# Reshaping an Antibody Interface for a Head Decoration Protein

A site built from loops and short strands poses a mixed chemical problem. Its exposed backbone and polar side chains need hydrogen-bond partners when water is displaced, while its alanines, prolines and valine offer only small nonpolar surfaces. Here such a site, on a head decoration protein from Enterobacterales, was paired with an antibody Fv.

Target sequence: MSEEVLTYFQPLGDSDPVYTARGAADLSAATPALTPLMLNETGKLVAWDGTKAGTAVGLLALSVADSATQVTYFKSGSWRLEDIQWPHGVSDEHLKRNAFVGTALSVV

Starting Fv: VH: QVQLQESGPGLVKPSQTLSLTCSFSGFSASDSQIGIGWIRQPSGKGLEWLAHIYYNGNTYYNPSLKSRLTISKDTSKNQVSLKITSVTAADTAVYFCARSYIYNTELYSWGQGTLVTVSS VL: DIQMTQSTSSLSASVGDRVTITCRASQSIKNYLNWYQQKPGKAVKLLIYWASELRSGVPSRFSGSGSGTDYTLTISSLQQEDFATYFCQQDKSDPLTFGQGTKLEIK

Backbone model:
């Protein structure tokens, strides 16, 4: 027998609201959509460096072709681990899944 | 204007340590997100990735060569160095350094390469 | 390791031709695929990243396509300066790996 309640509620991550914002950025190279972002020392959005869990603050919503001083980014939602553009050398699944701990973003 | 230039010994005897230096300008090794990679190309053959080092000091190595490789940086000199121990003729190649960002592993800017020959 | 295969090592074409160069990965690389141009005596040049994104300053006659394991680089109208060797490269996982290259010779 199917588990109808669990199947019906499977989209709990899918039903999470997705909010966007614009923010000041310091991106100096082409950057794909769904790159994790963090704040640098001057409070501007840069690509997340992958060094510590819980330090990513958003996901880049629109790709950047060359550079950007302002970006649109996602503040919330459930995002599949395989769809996110992770930085080089970050292979630890727990680091990735916990990158956004403390925000309204989930990695599923 | 971004520029990278490799320098090395040209000729190295087997069993010795090969030392290479990447000198660059137009950016700093301490700039946020910056990485420098090393790639080699034996004559008439394909490209082989060797190692990367990033602005925060993190290093990544090709597993097939990891026991013989050491990558390091000197931020004050804007230089990155690669050492390869116990070289053999199989290490004869043109050696390139190239710039990437940690979130974009594509190699945006390359040096022109330096030939290293391992020969008795 | 993810192996990258360029089955054609050498390709001859004339100025004005449409040229395609293919690249196959041993497993899905989900568009983590870059294309480079190498000419003798010159620095290697990035053309395409993320399978299909054209690097700024690269002529629009270059394009990339594909998905999963199969990728192509296309030059829509070959020019004299396009004589070079072309490499694909995956950056989905370490070690970063390259195809063996396709040398494009102009008749």

Nothing was tested at the bench: all structures and effects on binding were predicted by a model. A script chose the mutations, making each mutant from the running best. Antibody residues are labelled heavy or light, and numbering runs sequentially along each chain.

## 1. Heavy Tyr101Lys and Tyr103Gln

The heavy Tyr101Lys and Tyr103Gln mutant was compared with the starting design, and its predicted binding was worse. In CDR-H3, heavy Tyr101 had rested on target Ala29, and heavy Tyr103 on target Thr35 and Ala47. The mutant could not be placed reliably. Flexible polar chains may cover these small residues less well than rings, though neither mutation was isolated.

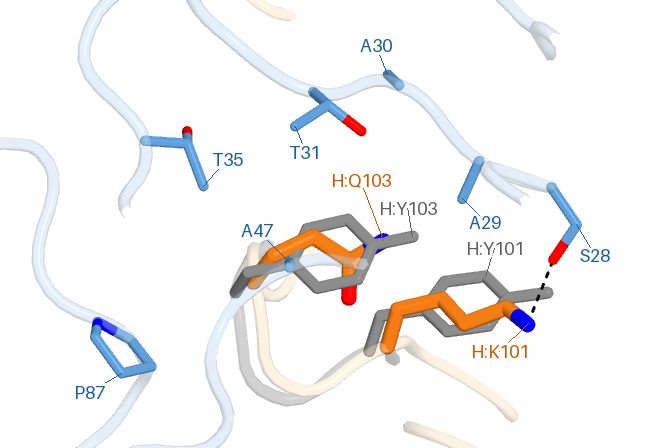
Heavy Tyr101Lys and Tyr103Gln, with old side chains gray, new ones orange, and target residues, including Ala29, Thr35 and Ala47, blue. Here and below, any dashes link polar atoms that lie close in one sampled model; some don't hold up in repeat predictions, and the text doesn't count them.

## 2. Heavy Tyr54His and light Tyr32Trp

Relative to the running best, heavy Tyr54His with light Tyr32Trp weakened the modelled association. Each tyrosine had combined packing with hydrogen bonding, heavy Tyr54 (CDR-H2) at target His88 and light Tyr32 (CDR-L1) at target Gln85. No trustworthy pose emerged, but aromatic character alone was apparently insufficient in at least one position.

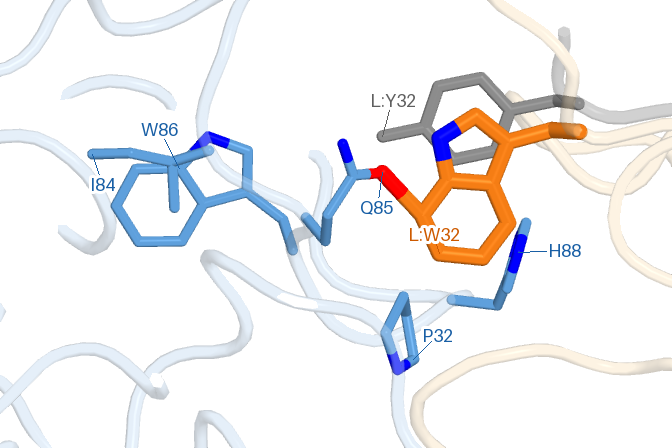
Light Tyr32Trp near target Pro32, Gln85 and Trp86.

## 3. Heavy Gln33Asn

As for heavy Gln33Asn, this mutant was predicted to bind far better, and it became the running best. The CDR-H1 amide kept its hydrogen bond to the backbone of target Ala47 and now also packed against that residue. Elsewhere, heavy Ser32 met target Val46, while heavy Asn56 and Tyr101 gained hydrogen bonds to target Asp49 and Thr31, respectively. Removing a methylene probably let the surrounding loops settle closer.

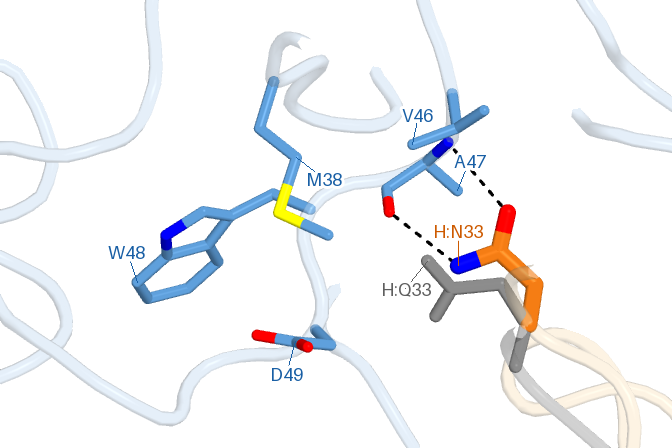
Heavy Gln33Asn beside target Val46, Ala47 and Asp49.

## 4. Heavy Thr105Asn

Heavy Thr105Asn was weighed against the running best, and its computed binding was worse. The CDR-H3 threonine had leaned on target His88; asparagine did likewise and added a hydrogen bond. The contacts did not explain the loss, a reminder that an extra hydrogen bond need not repay the cost of shedding water.

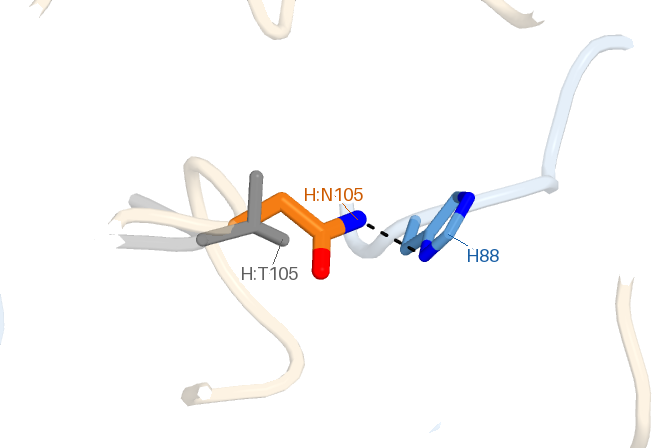
Heavy Thr105Asn next to target His88.

## 5. Light Asp91Ser and Lys92Leu

Light Asp91Ser with Lys92Leu strengthened the predicted association, and both were carried forward. Neither CDR-L3 position touched the target consistently, before or after. Removing the charges may have altered the loop's shape or electrostatics, but the contacts offered no explanation.

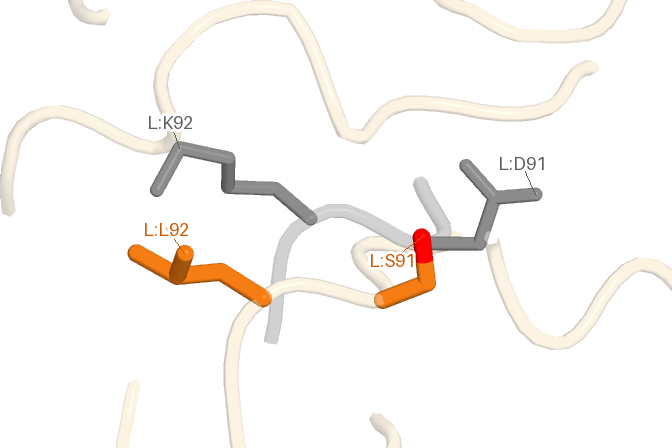
Light Asp91Ser and Lys92Leu, with no target residue near enough to draw.

## 6. Heavy Tyr54Trp and light Tyr32Asn

With heavy Tyr54Trp and light Tyr32Asn, the Fv was expected to bind worse. Tryptophan preserved the packing and hydrogen bonding at target His88. Light Tyr32, by now only grazing target Ile84, Gln85 and Trp86, gave way to an asparagine with no lasting contact. Either the larger heavy-chain ring or the missing light-chain ring could have been responsible.

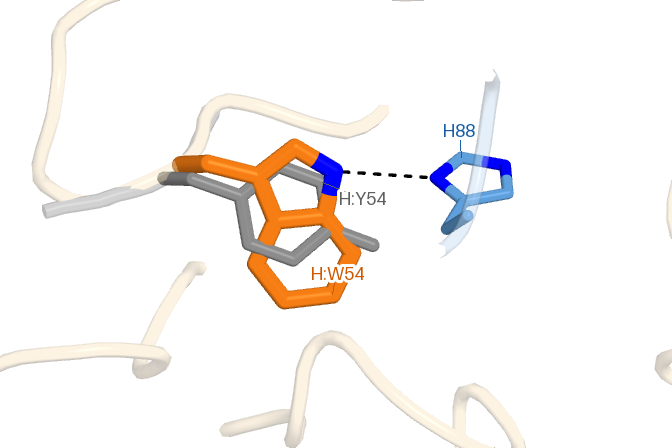
Heavy Tyr54Trp beside target His88.

## 7. Heavy Ser32Met and Ile102Leu

When heavy Ser32Met with Ile102Leu was set against the running best, predicted binding was far worse. Methionine still touched target Val46. Leucine retained isoleucine's packing on target Asp49 and Pro87 and its main-chain hydrogen bond to target His88, and added packing there. However, heavy Asn56 lost its hydrogen bond to target Asp49, suggesting that altered bulk or shape had nudged a neighbouring loop.

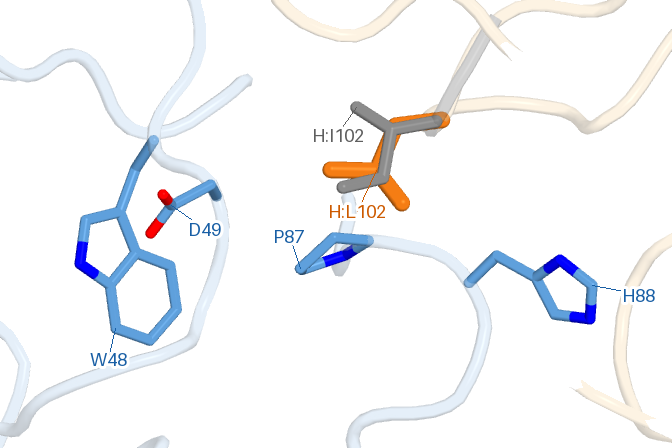
Heavy Ile102Leu among target Asp49, Pro87 and His88.

## 8. Light Asp94Glu

Light Asp94Glu greatly weakened the modelled association. The CDR-L3 aspartate had hydrogen-bonded to target His88, whereas glutamate merely lay against it. The backbone of light Ser91 gained a bond to that histidine, but heavy His52 and Tyr54 lost their hold on it. With charge unchanged, the extra length probably disrupted this closely fitted cluster.

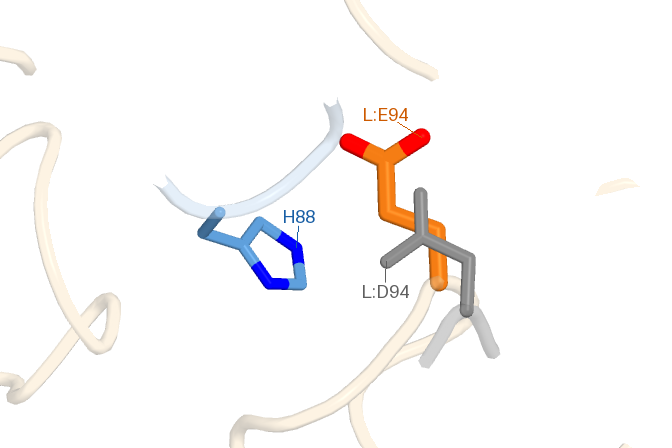
Light Asp94Glu next to target His88.

## 9. Heavy Tyr103Phe and light Ser56Thr

For heavy Tyr103Phe with light Ser56Thr, the prediction was far worse binding. Heavy Tyr103 had nestled among target Thr35, Pro36, Ala47, Trp48, Gln85, Trp86 and Pro87, hydrogen-bonding to the Trp48 backbone. Phenylalanine kept only the packing on target Thr35, Ala47 and Pro87, and heavy Tyr55 and Ile102 also lost packing.

Light position 56 stayed marginal, near target Asp66. The missing hydroxyl, which may have anchored the ring, was thus the likelier cause, although it was not tested alone.

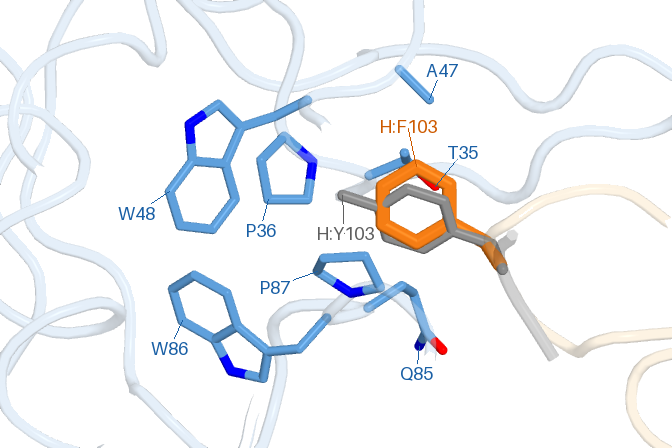
Heavy Tyr103Phe among target Thr35, Ala47, Trp48 and Pro87.

## 10. Heavy Tyr60Leu

Heavy Tyr60Leu was assessed against the running best, and its computed binding was worse. Leucine still covered target His88 and Gly89 from CDR-H2, but the pose shifted. Heavy Tyr103 left target Thr35 and Pro36 and engaged Ala29, while heavy Tyr101 traded its hydrogen bond to target Thr31 for packing on Ser28. The broad ring may have helped set the Fv's orientation.

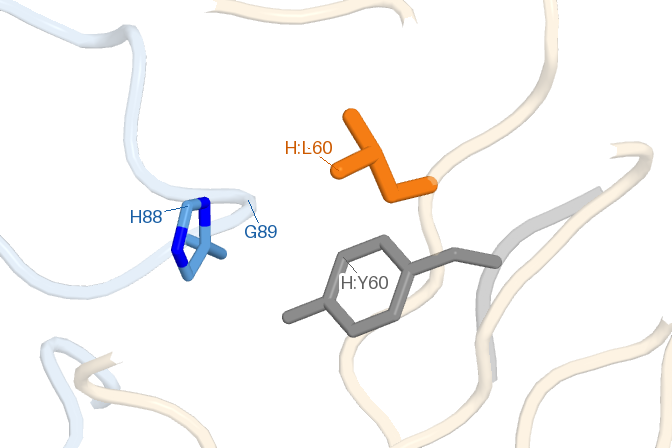
Heavy Tyr60Leu beside target His88 and Gly89.

## 11. Heavy Asn33Gly and Tyr60Leu

Relative to the running best, heavy Asn33Gly with Tyr60Leu sharply weakened the predicted association. Leucine again met target His88 and Gly89, but glycine gave up the grip on target Ala47. Despite gains elsewhere, heavy Tyr54 and Tyr55 lost hydrogen bonds to target His88 and Asp49, respectively. Because heavy Tyr60Leu alone had cost less, removing the asparagine probably added to the damage.

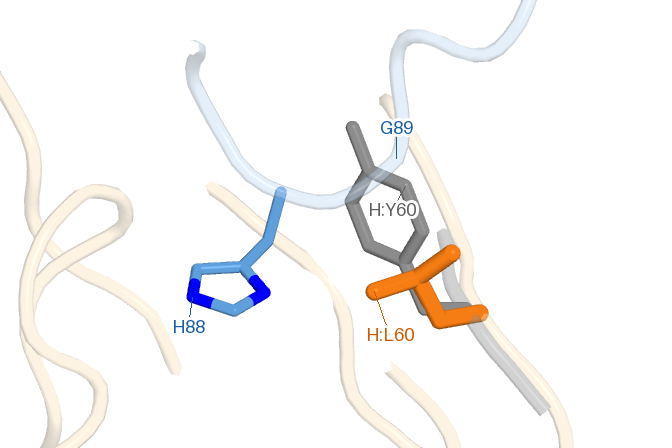
Heavy Tyr60Leu by target His88 and Gly89, with the old binder laid onto the new pose.

## 12. Heavy Ser32Thr

The heavy Ser32Thr mutant was expected to bind about the same, and it was not kept. Both side chains rested on target Val46, so an added methyl group seemed to fit without contributing much.

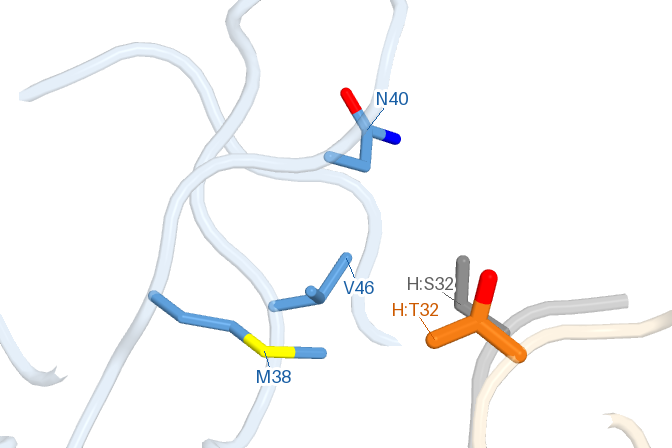
Heavy Ser32Thr near target Met38, Asn40 and Val46.

## 13. Heavy Ser32Leu

Heavy Ser32Leu was compared with the running best, and its modelled binding was far worse. Leucine reached target Met38 as well as Val46. Meanwhile, heavy Asn33 stopped packing on target Ala47, and heavy Asn56 and Ile102 lost contacts with target Asp49. Together with the threonine and methionine mutants, this suggested a size limit, beyond which the side chain props its neighbours away.

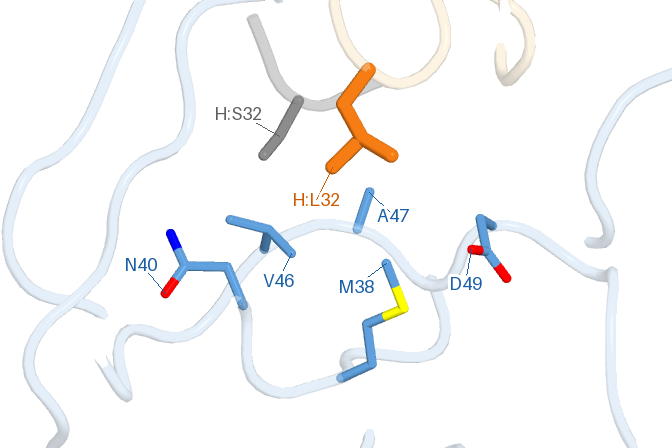
Heavy Ser32Leu near target Met38, Val46, Ala47 and Asp49.

## 14. Heavy Tyr60Asn and Ile102Ser

Heavy Tyr60Asn with Ile102Ser greatly weakened the computed association. Asparagine bonded to the backbone of target His88 but no longer covered Gly89. Serine kept the main-chain bond to target His88 while losing the packing on Asp49 and Pro87. The pose moved and hydrogen bonds around target Asp49 were lost or rearranged, perhaps because the smaller side chains gave too little support.

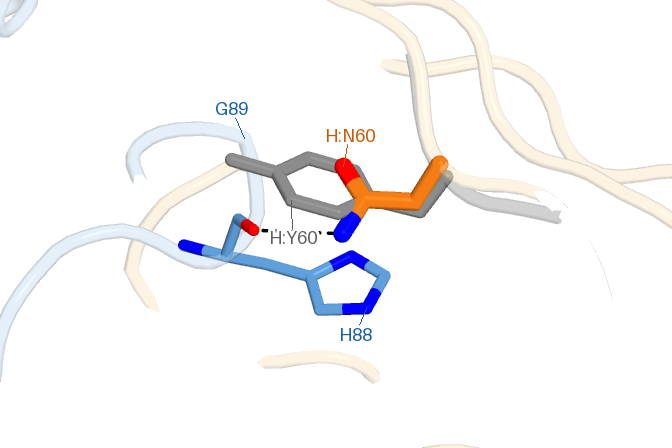
Heavy Tyr60Asn by target His88 and Gly89, with the old binder superimposed on the new pose.

## 15. Heavy Ile102Gln and light Tyr49Leu

With heavy Ile102Gln and light Tyr49Leu, the Fv was predicted to bind better, and both joined the running best. Glutamine gave up target Pro87 but kept the packing on Asp49 and the main-chain bond to His88, adding a hydrogen bond to the Asp49 backbone. In the framework, light Tyr49 had pressed on target Ala30, which leucine only brushed. Glutamine's reach and polar tip plausibly suited the exposed backbone, but the credit could not be divided.

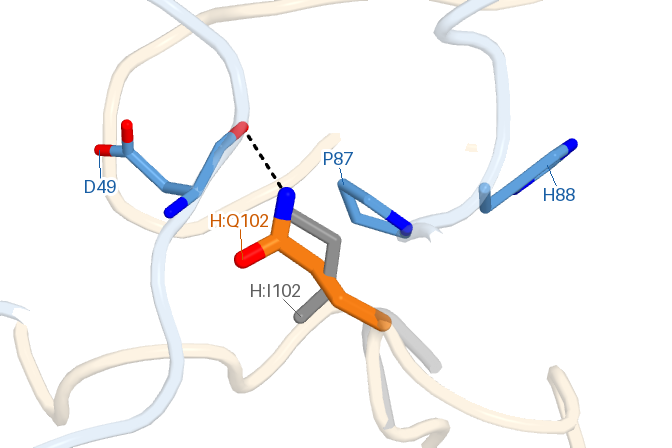
Heavy Ile102Gln among target Asp49, Pro87 and His88.

## 16. Heavy Ile34Met and Asn104Ser

Heavy Ile34Met with Asn104Ser was weighed against the running best, and predicted binding was far worse. Heavy Ile34 had only skimmed target Ser28, and neither heavy Asn104 nor the replacements made persistent contact. Yet heavy Asn33 switched from target Ala47 to Ser28, and heavy Ser32 left target Val46. One or both original residues may have supported the loops from behind.

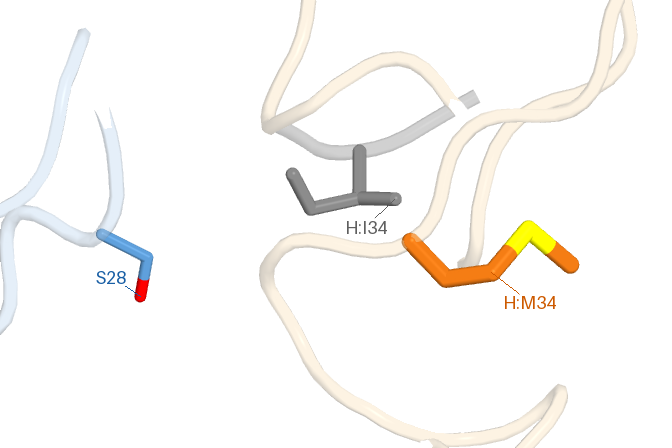
Heavy Ile34Met near target Ser28.

## 17. Heavy His52Val and Tyr108Arg

Heavy His52Val with Tyr108Arg left the modelled association essentially unchanged, so the running best stood. Valine scarcely reached target His88, where histidine had packed. Arginine replaced tyrosine's packing on target Ala29 with a hydrogen bond to the Ser28 backbone. The effects may both have been small, or may have cancelled.

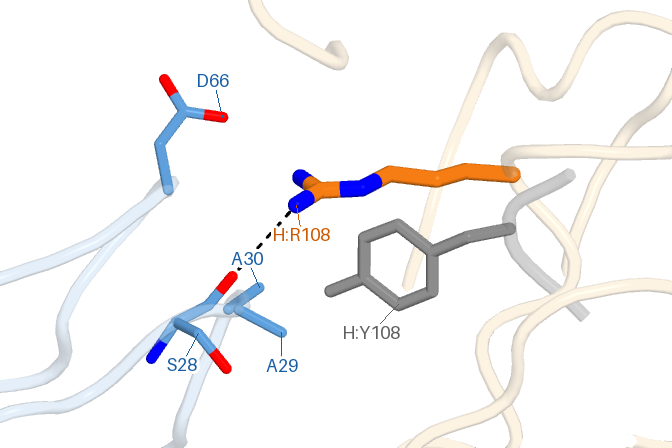
Heavy Tyr108Arg near target Ser28, Ala29 and Asp66.

## The overall best design

The best design was mutant 15, carrying heavy Gln33Asn and Ile102Gln with light Tyr49Leu, Asp91Ser and Lys92Leu. It was predicted to bind far better than the start, and its interface was modelled with confidence.

Final Fv: VH: QVQLQESGPGLVKPSQTLSLTCSFSGFSASDSNIGIGWIRQPSGKGLEWLAHIYYNGNTYYNPSLKSRLTISKDTSKNQVSLKITSVTAADTAVYFCARSYQYNTELYSWGQGTLVTVSS VL: DIQMTQSTSSLSASVGDRVTITCRASQSIKNYLNWYQQKPGKAVKLLILWASELRSGVPSRFSGSGSGTDYTLTISSLQQEDFATYFCQQSLSDPLTFGQGTKLEIK

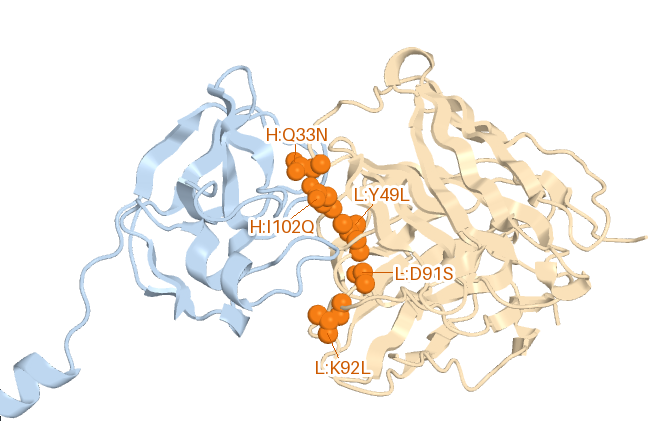
The final complex, with the target pale blue, the binder pale orange, and side chains that differ from the start as orange spheres.

## What this target wants from a binder

The predictions favored side chains of the right length to meet the target's backbone. The clearest case was asparagine at heavy 33, against target Ala47. Tyrosine at heavy 103, reaching target Trp48, and glutamine at heavy 102, reaching target Asp49, fitted the same pattern, though their evidence came from paired mutations.

Around target His88, the predictions preferred a short aspartate at light 94, threonine at heavy 105, and tyrosine at heavy 60 and probably heavy 54. Against target Val46, they favored a small serine or threonine at heavy 32. The uncharged pair light Ser91 and Leu92 was also preferred, without steady contact.

Changes to avoid, by these predictions, included adding substantial bulk at heavy 32, lengthening light 94, replacing the central tyrosines, and altering heavy Ile34 and Asn104 together. A new local contact often came with weaker predicted binding when the network around target Ala47, Asp49 and His88 was disturbed.